# Minibinder variants against a Mediterraneibacter lyase

The target is a Mediterraneibacter protein classed among lactoylglutathione lyase and related lyases, possibly a single domain of it.

Target sequence: MRLRNILIVVEDIEKSKKFYHDLFGLDVILDNEENVILTEGLVLQEKTIWKNFLERDIISENNSCELYFEEKNIEAFVEKLDKLYPDIKYVNRLMTHSWGQKIVRFYDLDGNLIEVGTPM

Starting binder sequence: MTRRQRKLERIARRNQRRIRRLLREYEREAESEKAKEAVRFARRKLRKLNRKMKRYIESVPEDDDEDETENTVNNAYRLQIPYVKLRAGNQ

Predicted starting complex, target first:
């Protein structure tokens, strides 16, 4: 068994493509308009289609999963994040764990939880 | 066309046949002009995906990561199935 992709639900595919490219350097492998396959196995799925297909609400900021990205220069990352997305919703600001790792948590444009942390 | 590109095209055609079979089922069940039009729209979307897939396959180098590229082809068509069922199957 292998994990083949992780699908996240987004309202505006084009804005989300730009968001994940700007912040994390994820590139488009295949753009099928309503779903987009990015590098690293991440799939963007348009919200209206997904809600109607599942016949279930899509719940923003539900915190039931998290995307984790590793970044050596986390201070520069946060500066870029604030410059490019000044209205971004933080869960916690940049902080340092007792073991020395720095981390930050925020939501993407659609309330999907993201954590960025320094290498351990 | 390289050996890798030919293999990826075979995988794509296998997936296309599955989706075309599903669309034929919906076409047989379509009784109204709206339902028939929905099936035609879903076929057009599949043709659009097929063209994008052809461009993707043409970009694949001879020394590709075989698992990654084959997974990309399979996932692209697997992800089209919910769309087809929603658009053509709900008529």
């Amino acid at each position: 068994m292998r994990l083949r992709n992780i699908l996240i639900v987004v309202e505006d595919i084009e804005k989300s493509k730009k968001f994940y490219h700007d912040l994390f350097g994820l590139d488009v492998i295949l753009d099928n308009e309503e779903n987009v396959i990015l590098t690293e196995g991440l799939v963007l799925q348009e919200k209206t289609i997904w809600k109607n297909f599942l016949e279930r609400d899509i719940i923003s900021e539900n915190n039931s999963c998290e995307l984790y990205f590793e970044e050596k220069n986390i201070e520069a990352f946060v500066e870029k994040l604030d410059k490019l997305y000044p209205d971004i919703k933080y869960v916690n600001r940049l902080m340092t764990h007792s073991w020395g790792q720095k981390i930050v948590r925020f939501y993407d444009l659609d309330g999907n939880l993201i954590e960025v942390g320094t290498p351990m | 066309m390289t050996r890798r590109q030919r293999k990826l095209e075979r995988i794509a055609r296998r997936n296309q046949r599955r989706i075309r079979r599903l669309l034929r089922e919906y076409e047989r069940e379509a009784e109204s002009e709206k339902a028939k039009e929905a099936v035609r729209f879903a076929r057009r979307k599949l043709r659009k995906l097929n063209r994008k897939m052809k461009r993707y396959i043409e970009s694949v180098p001879e020394d590709d990561d075989e698992d990654e590229t084959e997974n990309t082809v399979n996932n692209a068509y697997r992800l089209q199935i919910p769309y087809v069922k929603l658009r053509a199957g709900n008529q």

The structures are predictions, and every gain or loss in binding is a computational model's judgment of them, not a measurement.

Round 1. Leu86Tyr, in the binder's third helix, is predicted to strengthen binding over the starting design. Leucine rests against Ile49 and Asn52 in a target helix, and tyrosine keeps that packing while reaching target Thr48, so broader coverage probably explains the gain. Binder Asn90 also gains a hydrogen bond to target Asn52, while binder Leu79 leaves target Ile37. This variant becomes the reference, on which further changes are made and judged.

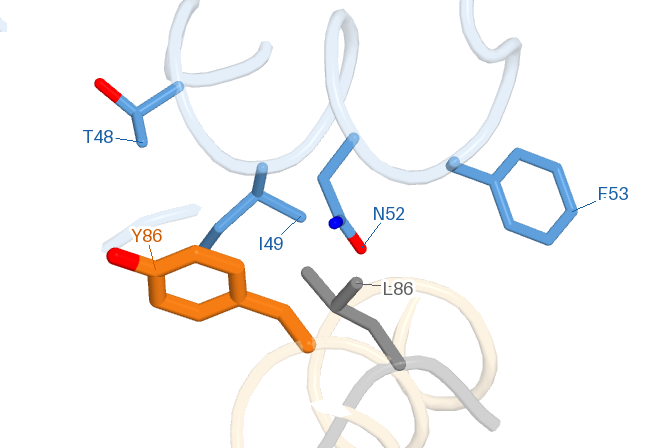
Leu86Tyr, with the old side chain in gray, the new one in orange, and target Thr48, Ile49, Asn52 and Phe53 in blue. Only one of the repeated predictions is pictured each time, with dashes for its possible hydrogen bonds; the text follows the consensus of the predictions, so the two can differ.

Round 2. Tyr83Val, a turn earlier, is predicted to be helpful and is kept. Tyrosine packs against target Glu34 and Ile49, which valine only grazes. However, binder Arg87 gains a salt bridge to target Glu34, and binder Leu79 a backbone hydrogen bond to target Asn35. Removing the ring may let these neighbors approach the target loop.

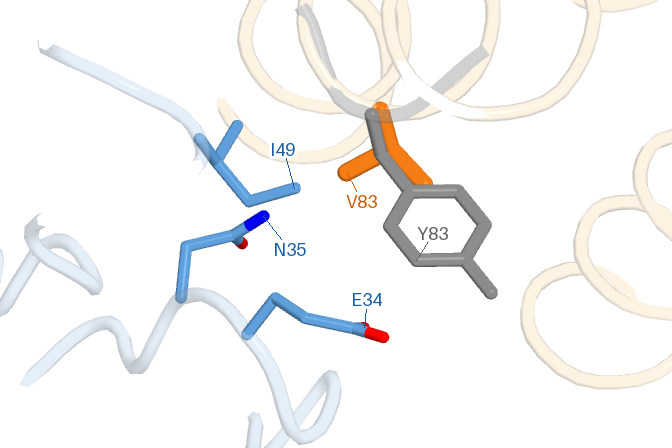
Tyr83Val beside target Glu34, Asn35 and Ile49.

Round 3. Asn75Thr, also in helix 3, is predicted to stabilize the complex and joins the reference. Threonine preserves the hydrogen bond to target Asn5 and adds packing against Ile37 on a target strand. Its hydroxyl and methyl groups seem to suit this partly polar, partly greasy spot, although binder Leu79 loses its bond to target Asn35 and its contact with target Val43.

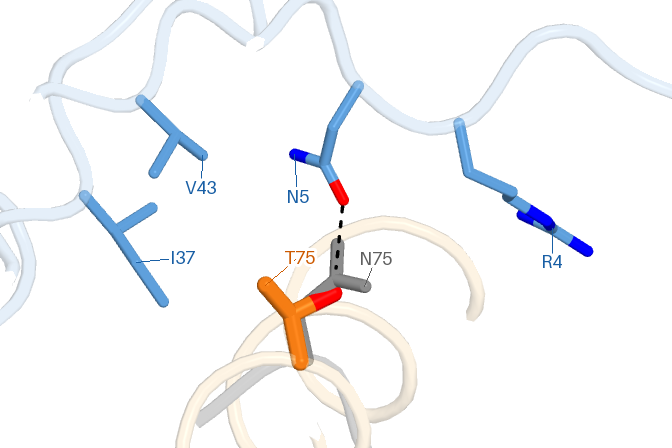
Asn75Thr among target Arg4, Asn5, Ile37 and Val43.

Round 4. Lys48Asn, in binder helix 2, is predicted to be harmless but no better, so the reference stands. Lysine lies against target Glu33 and forms a salt bridge with it, whereas asparagine makes no lasting contact. Binder Lys52 picks up a bridge to the same glutamate, which may compensate.

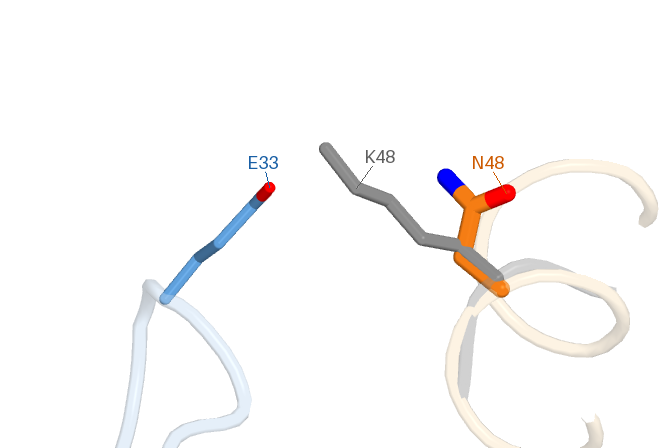
Lys48Asn with target Glu33.

Round 5. With Lys48Arg, predicted binding is about the same, and the change is not kept. Arginine retains the salt bridge to target Glu33 without lysine's packing, and binder Lys52 again pairs with that glutamate. The extra charge pairing appears to add little.

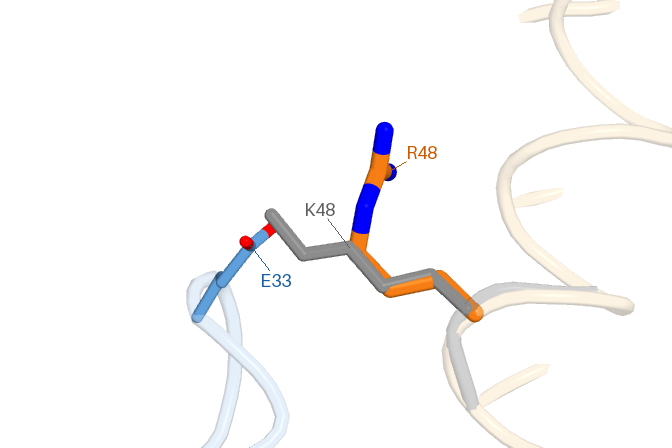
Lys48Arg with target Glu33.

Round 6. Tyr56Ala is predicted to weaken binding and is set aside. This helix 2 tyrosine covers Ile29 on a target strand, while alanine merely brushes target Leu30. Lost hydrophobic burial is the likely cost, and the distant hydrogen bond from binder Asn90 to target Asn52 also disappears.

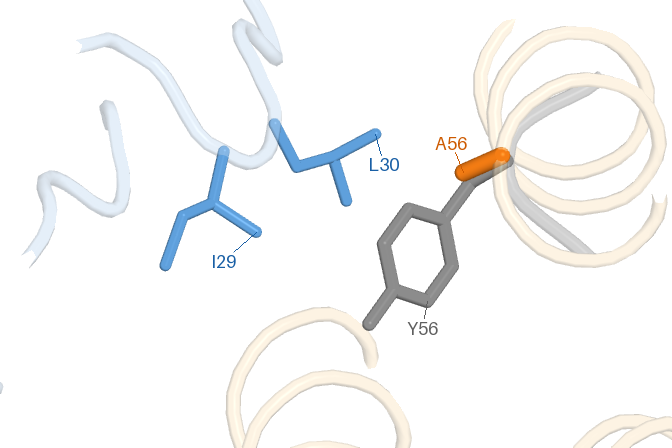
Tyr56Ala beside target Ile29 and Leu30.

Round 7. Lys52Asn, in binder helix 2, is predicted to be harmful, so lysine stays. Both residues hydrogen bond to the backbone of target Asp31, and the contacts do not explain the difference. Losing a positive charge beside an acidic stretch is one possibility.

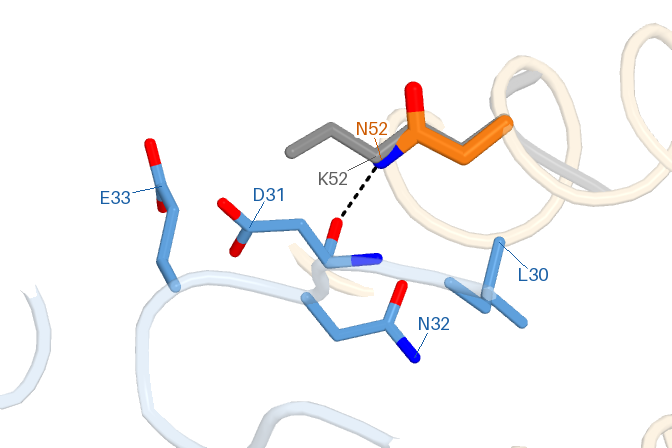
Lys52Asn alongside target Leu30, Asp31, Asn32 and Glu33.

Round 8. Lys45Tyr is predicted to destabilize the complex and is dropped. From helix 2, lysine forms salt bridges with Glu33 and Glu34 in a target loop. Tyrosine offers packing and a hydrogen bond to Glu34 alone, apparently a poor substitute for charge, even with binder Lys52 now bridging to target Glu33.

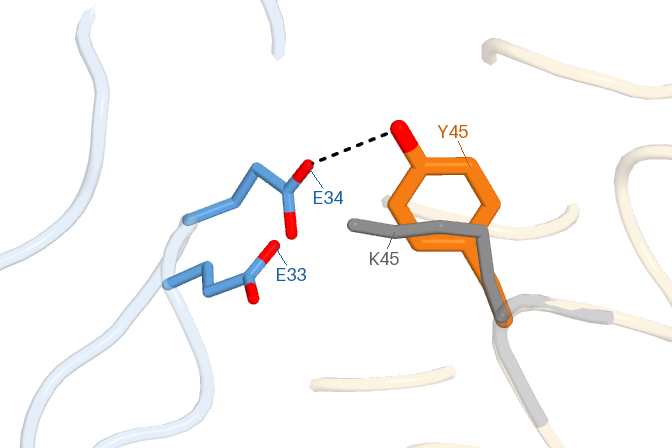
Lys45Tyr with target Glu33 and Glu34.

Round 9. Ala76Val + Tyr86Leu is predicted to weaken binding greatly, and neither is kept. In helix 3, valine presses on target Leu30 and Ile37, which alanine only skims. Leucine gives up target Thr48, and binder Asn90 loses its hydrogen bond, although binder Leu79 gains packing on target Leu7 and Trp50. Undoing round 1 plausibly costs something and valine may crowd its site, but their shares cannot be separated.

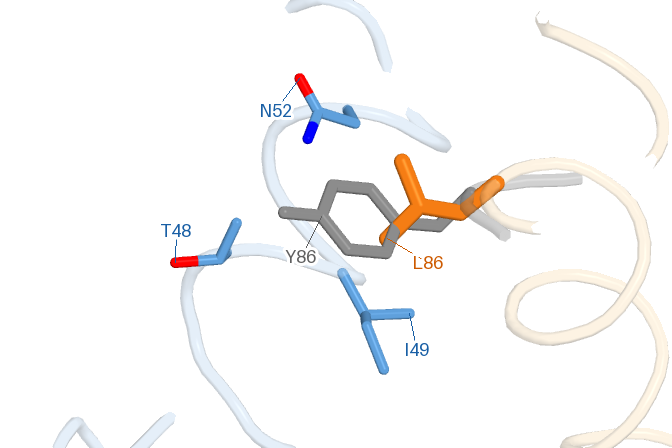
Tyr86Leu beside target Thr48, Ile49 and Asn52.

Round 10. Lys45His is predicted to be harmful, leaving the reference unchanged. A hydrogen bond to target Glu34 replaces the salt bridges, and binder Lys48 stops packing against target Glu33. Histidine is mostly uncharged at neutral pH, so this result, like that for tyrosine, suggests the position needs a positive charge.

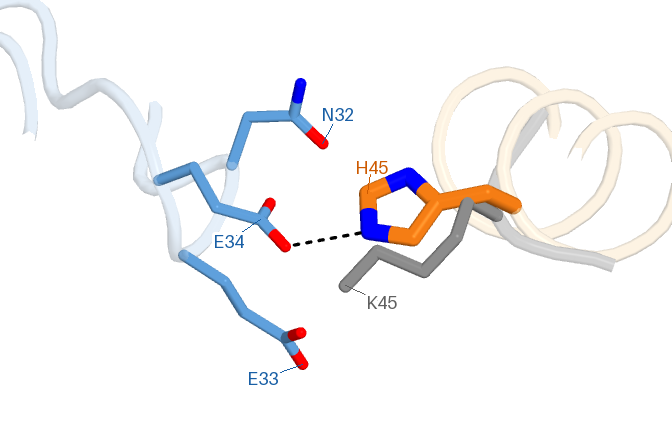
Lys45His near target Asn32, Glu33 and Glu34.

Round 11. Met53Ile, in helix 2, is predicted to be neutral and is not adopted. Either side chain makes only glancing contact with target Leu30, so the exchange probably alters little at the interface.

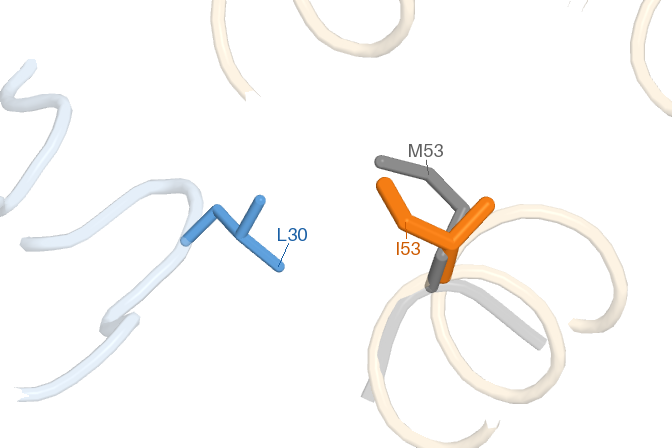
Met53Ile near target Leu30.

Round 12. Lys48His + Ala76Leu is predicted to destabilize the complex severely and is discarded. Histidine loses hold of target Glu33, and binder Lys45 loses its bridge to target Glu34. Leucine packs against target Leu30 and Ile37, and binder Tyr56 and Thr72 also gain contact with that Leu30. Since position 48 tolerates asparagine, bulk at 76 is the likelier cause, though it is not tested alone.

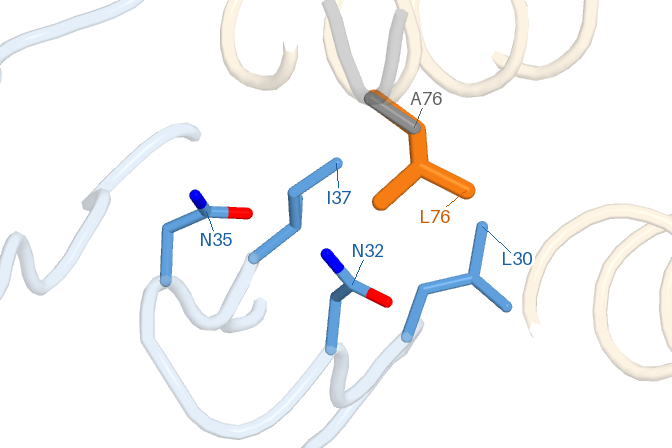
Ala76Leu among target Leu30, Asn32, Asn35 and Ile37.

Round 13. Pro61Ser leaves predicted binding essentially unchanged, and proline stays. The position lies in a binder loop, where neither residue has a persistent contact with the target.

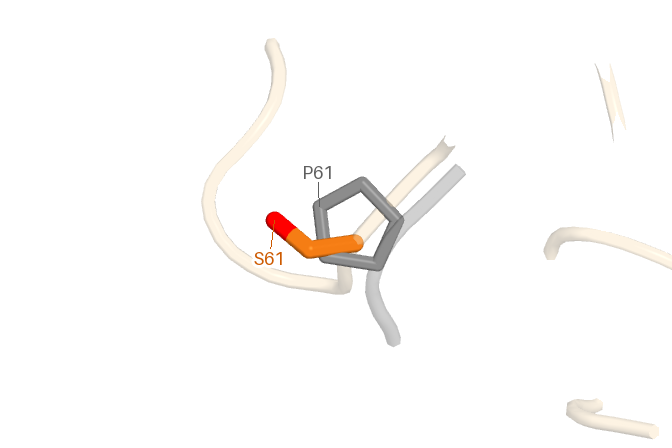
Pro61Ser, with no target residue close enough to be drawn.

Round 14. Tyr86Arg is predicted to be very harmful and is rejected. Arginine keeps the packing on target Ile49 but not on Thr48 or Asn52. Binder Asn90 loses its hydrogen bond, while binder Leu79 regains target Val43. A flexible, charged side chain seems to cover this target helix much less well than an aromatic ring.

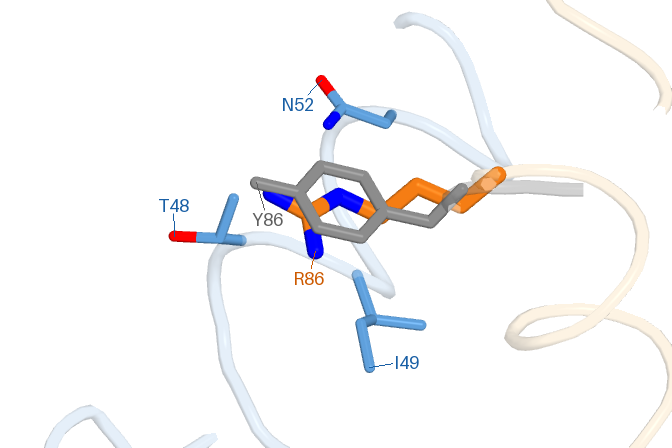
Tyr86Arg beside target Thr48, Ile49 and Asn52.

Round 15. Thr72Ile + Arg87Tyr, both in helix 3, is predicted to strengthen binding and becomes the reference. Isoleucine keeps threonine's contact with target Ile29 and extends to target Ile37. Tyrosine trades the salt bridge with target Glu34 for a hydrogen bond, and binder Arg78 gains a hydrogen bond to target Asn5. Fuller hydrophobic packing may contribute, but the gain belongs to the pair.

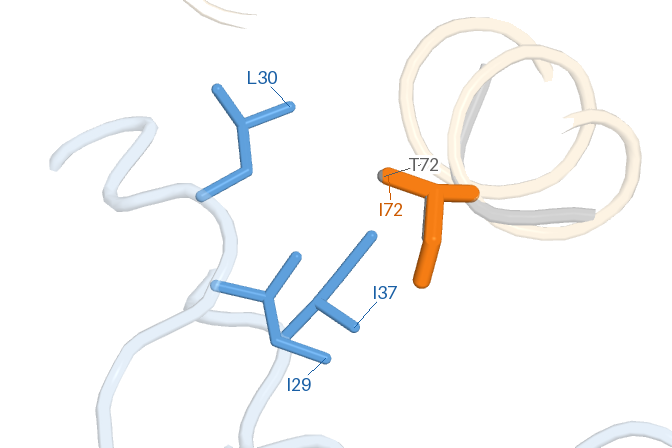
Thr72Ile with target Ile29, Leu30 and Ile37.

Round 16. Lys48Glu + Pro82Phe is predicted to weaken binding sharply, so the reference holds. Glutamate puts a negative charge close to target Glu33. In helix 3, phenylalanine meets target Trp50 and Phe53 as proline does, but binder Lys85 loses its contact with that Phe53. Charge repulsion, crowding by the ring, or both could be responsible.

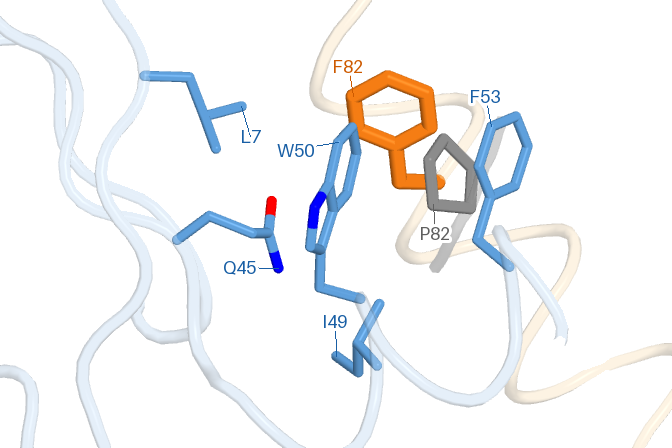
Pro82Phe among target Leu7, Gln45, Ile49, Trp50 and Phe53.

Round 17. Lys52Arg is predicted to be harmless, without a gain, and is not carried forward. Arginine keeps the hydrogen bond to the backbone of target Asp31, adds one to target Asn32, and both packs and forms a salt bridge with target Glu33. The added contacts do not show in the outcome; perhaps the charge it shares with lysine is what counts.

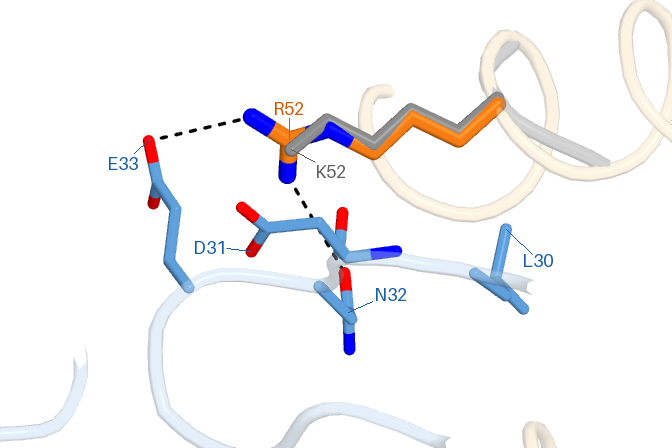
Lys52Arg alongside target Leu30, Asp31, Asn32 and Glu33.

Round 18. For Phe41Lys, the predicted stability of the complex hardly moves, and phenylalanine remains. Neither residue steadily engages the target from this part of helix 2, so the new charge presumably finds no partner there.

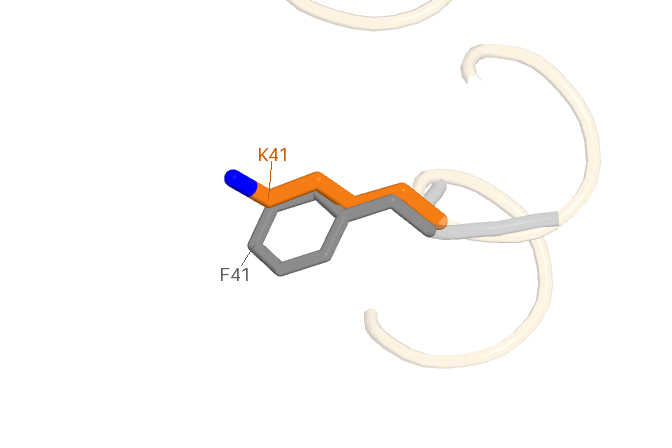
Phe41Lys, with no target residue near enough to show.

Round 19. Ile81Trp, in helix 3, is predicted to make little difference and is left out. Isoleucine only just reaches target Phe53, and tryptophan makes no sustained contact despite its size, suggesting that the position points away from the interface.

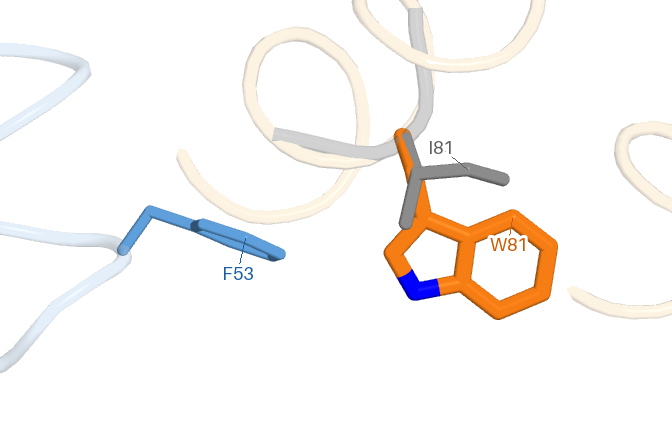
Ile81Trp with target Phe53.

The best design overall is the reference from round 15, carrying Thr72Ile + Asn75Thr + Tyr83Val + Leu86Tyr + Arg87Tyr. It is predicted to bind far better than the starting design, and its interface is modelled with confidence.

Final binder sequence: MTRRQRKLERIARRNQRRIRRLLREYEREAESEKAKEAVRFARRKLRKLNRKMKRYIESVPEDDDEDETENIVNTAYRLQIPVVKYYAGNQ

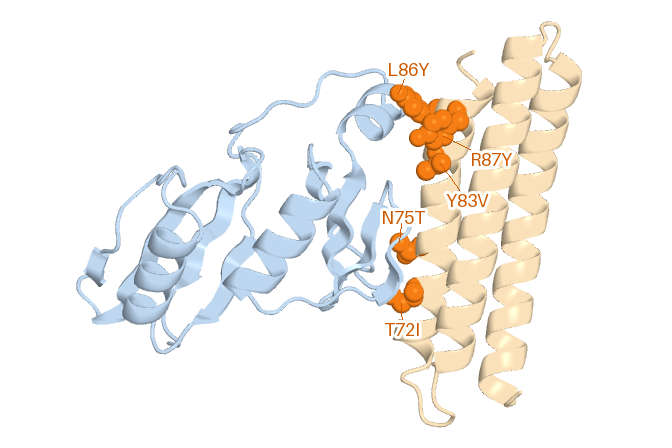
The whole final complex, with the target in pale blue, the binder in pale orange, and side chains that differ from the start as orange spheres.

Along binder helix 3, the predictions favor side chains fitted closely to the target's hydrophobic patches. Tyr86 covers target Thr48, Ile49 and Asn52 and outperforms leucine and arginine, while binder Pro82 and Lys85 meet target Phe53. Over the target's strands, they favor binder Thr75, which combines a hydrogen bond with packing, and Ile72, though the latter is supported only together with Tyr87. At binder position 83, valine is preferred to the bulkier tyrosine. Binder Asp67, Asn71 and Gln80 supply polar contacts with target Arg2, Arg4 and Asn32 respectively, but their importance is untested.

Along binder helix 2, the predictions favor keeping Tyr56 against target Ile29 and positive charge facing the acidic stretch from target Asp31 to Glu34. That means lysine at binder position 45 and lysine or arginine at 52, with neutral replacements best avoided. Binder position 48 is more forgiving, and the changes tried at 41, 53, 61 and 81 make little predicted difference. Larger residues at 76, glutamate at 48 and phenylalanine at 82 all warrant caution, although each appears only in a paired change with a large predicted loss.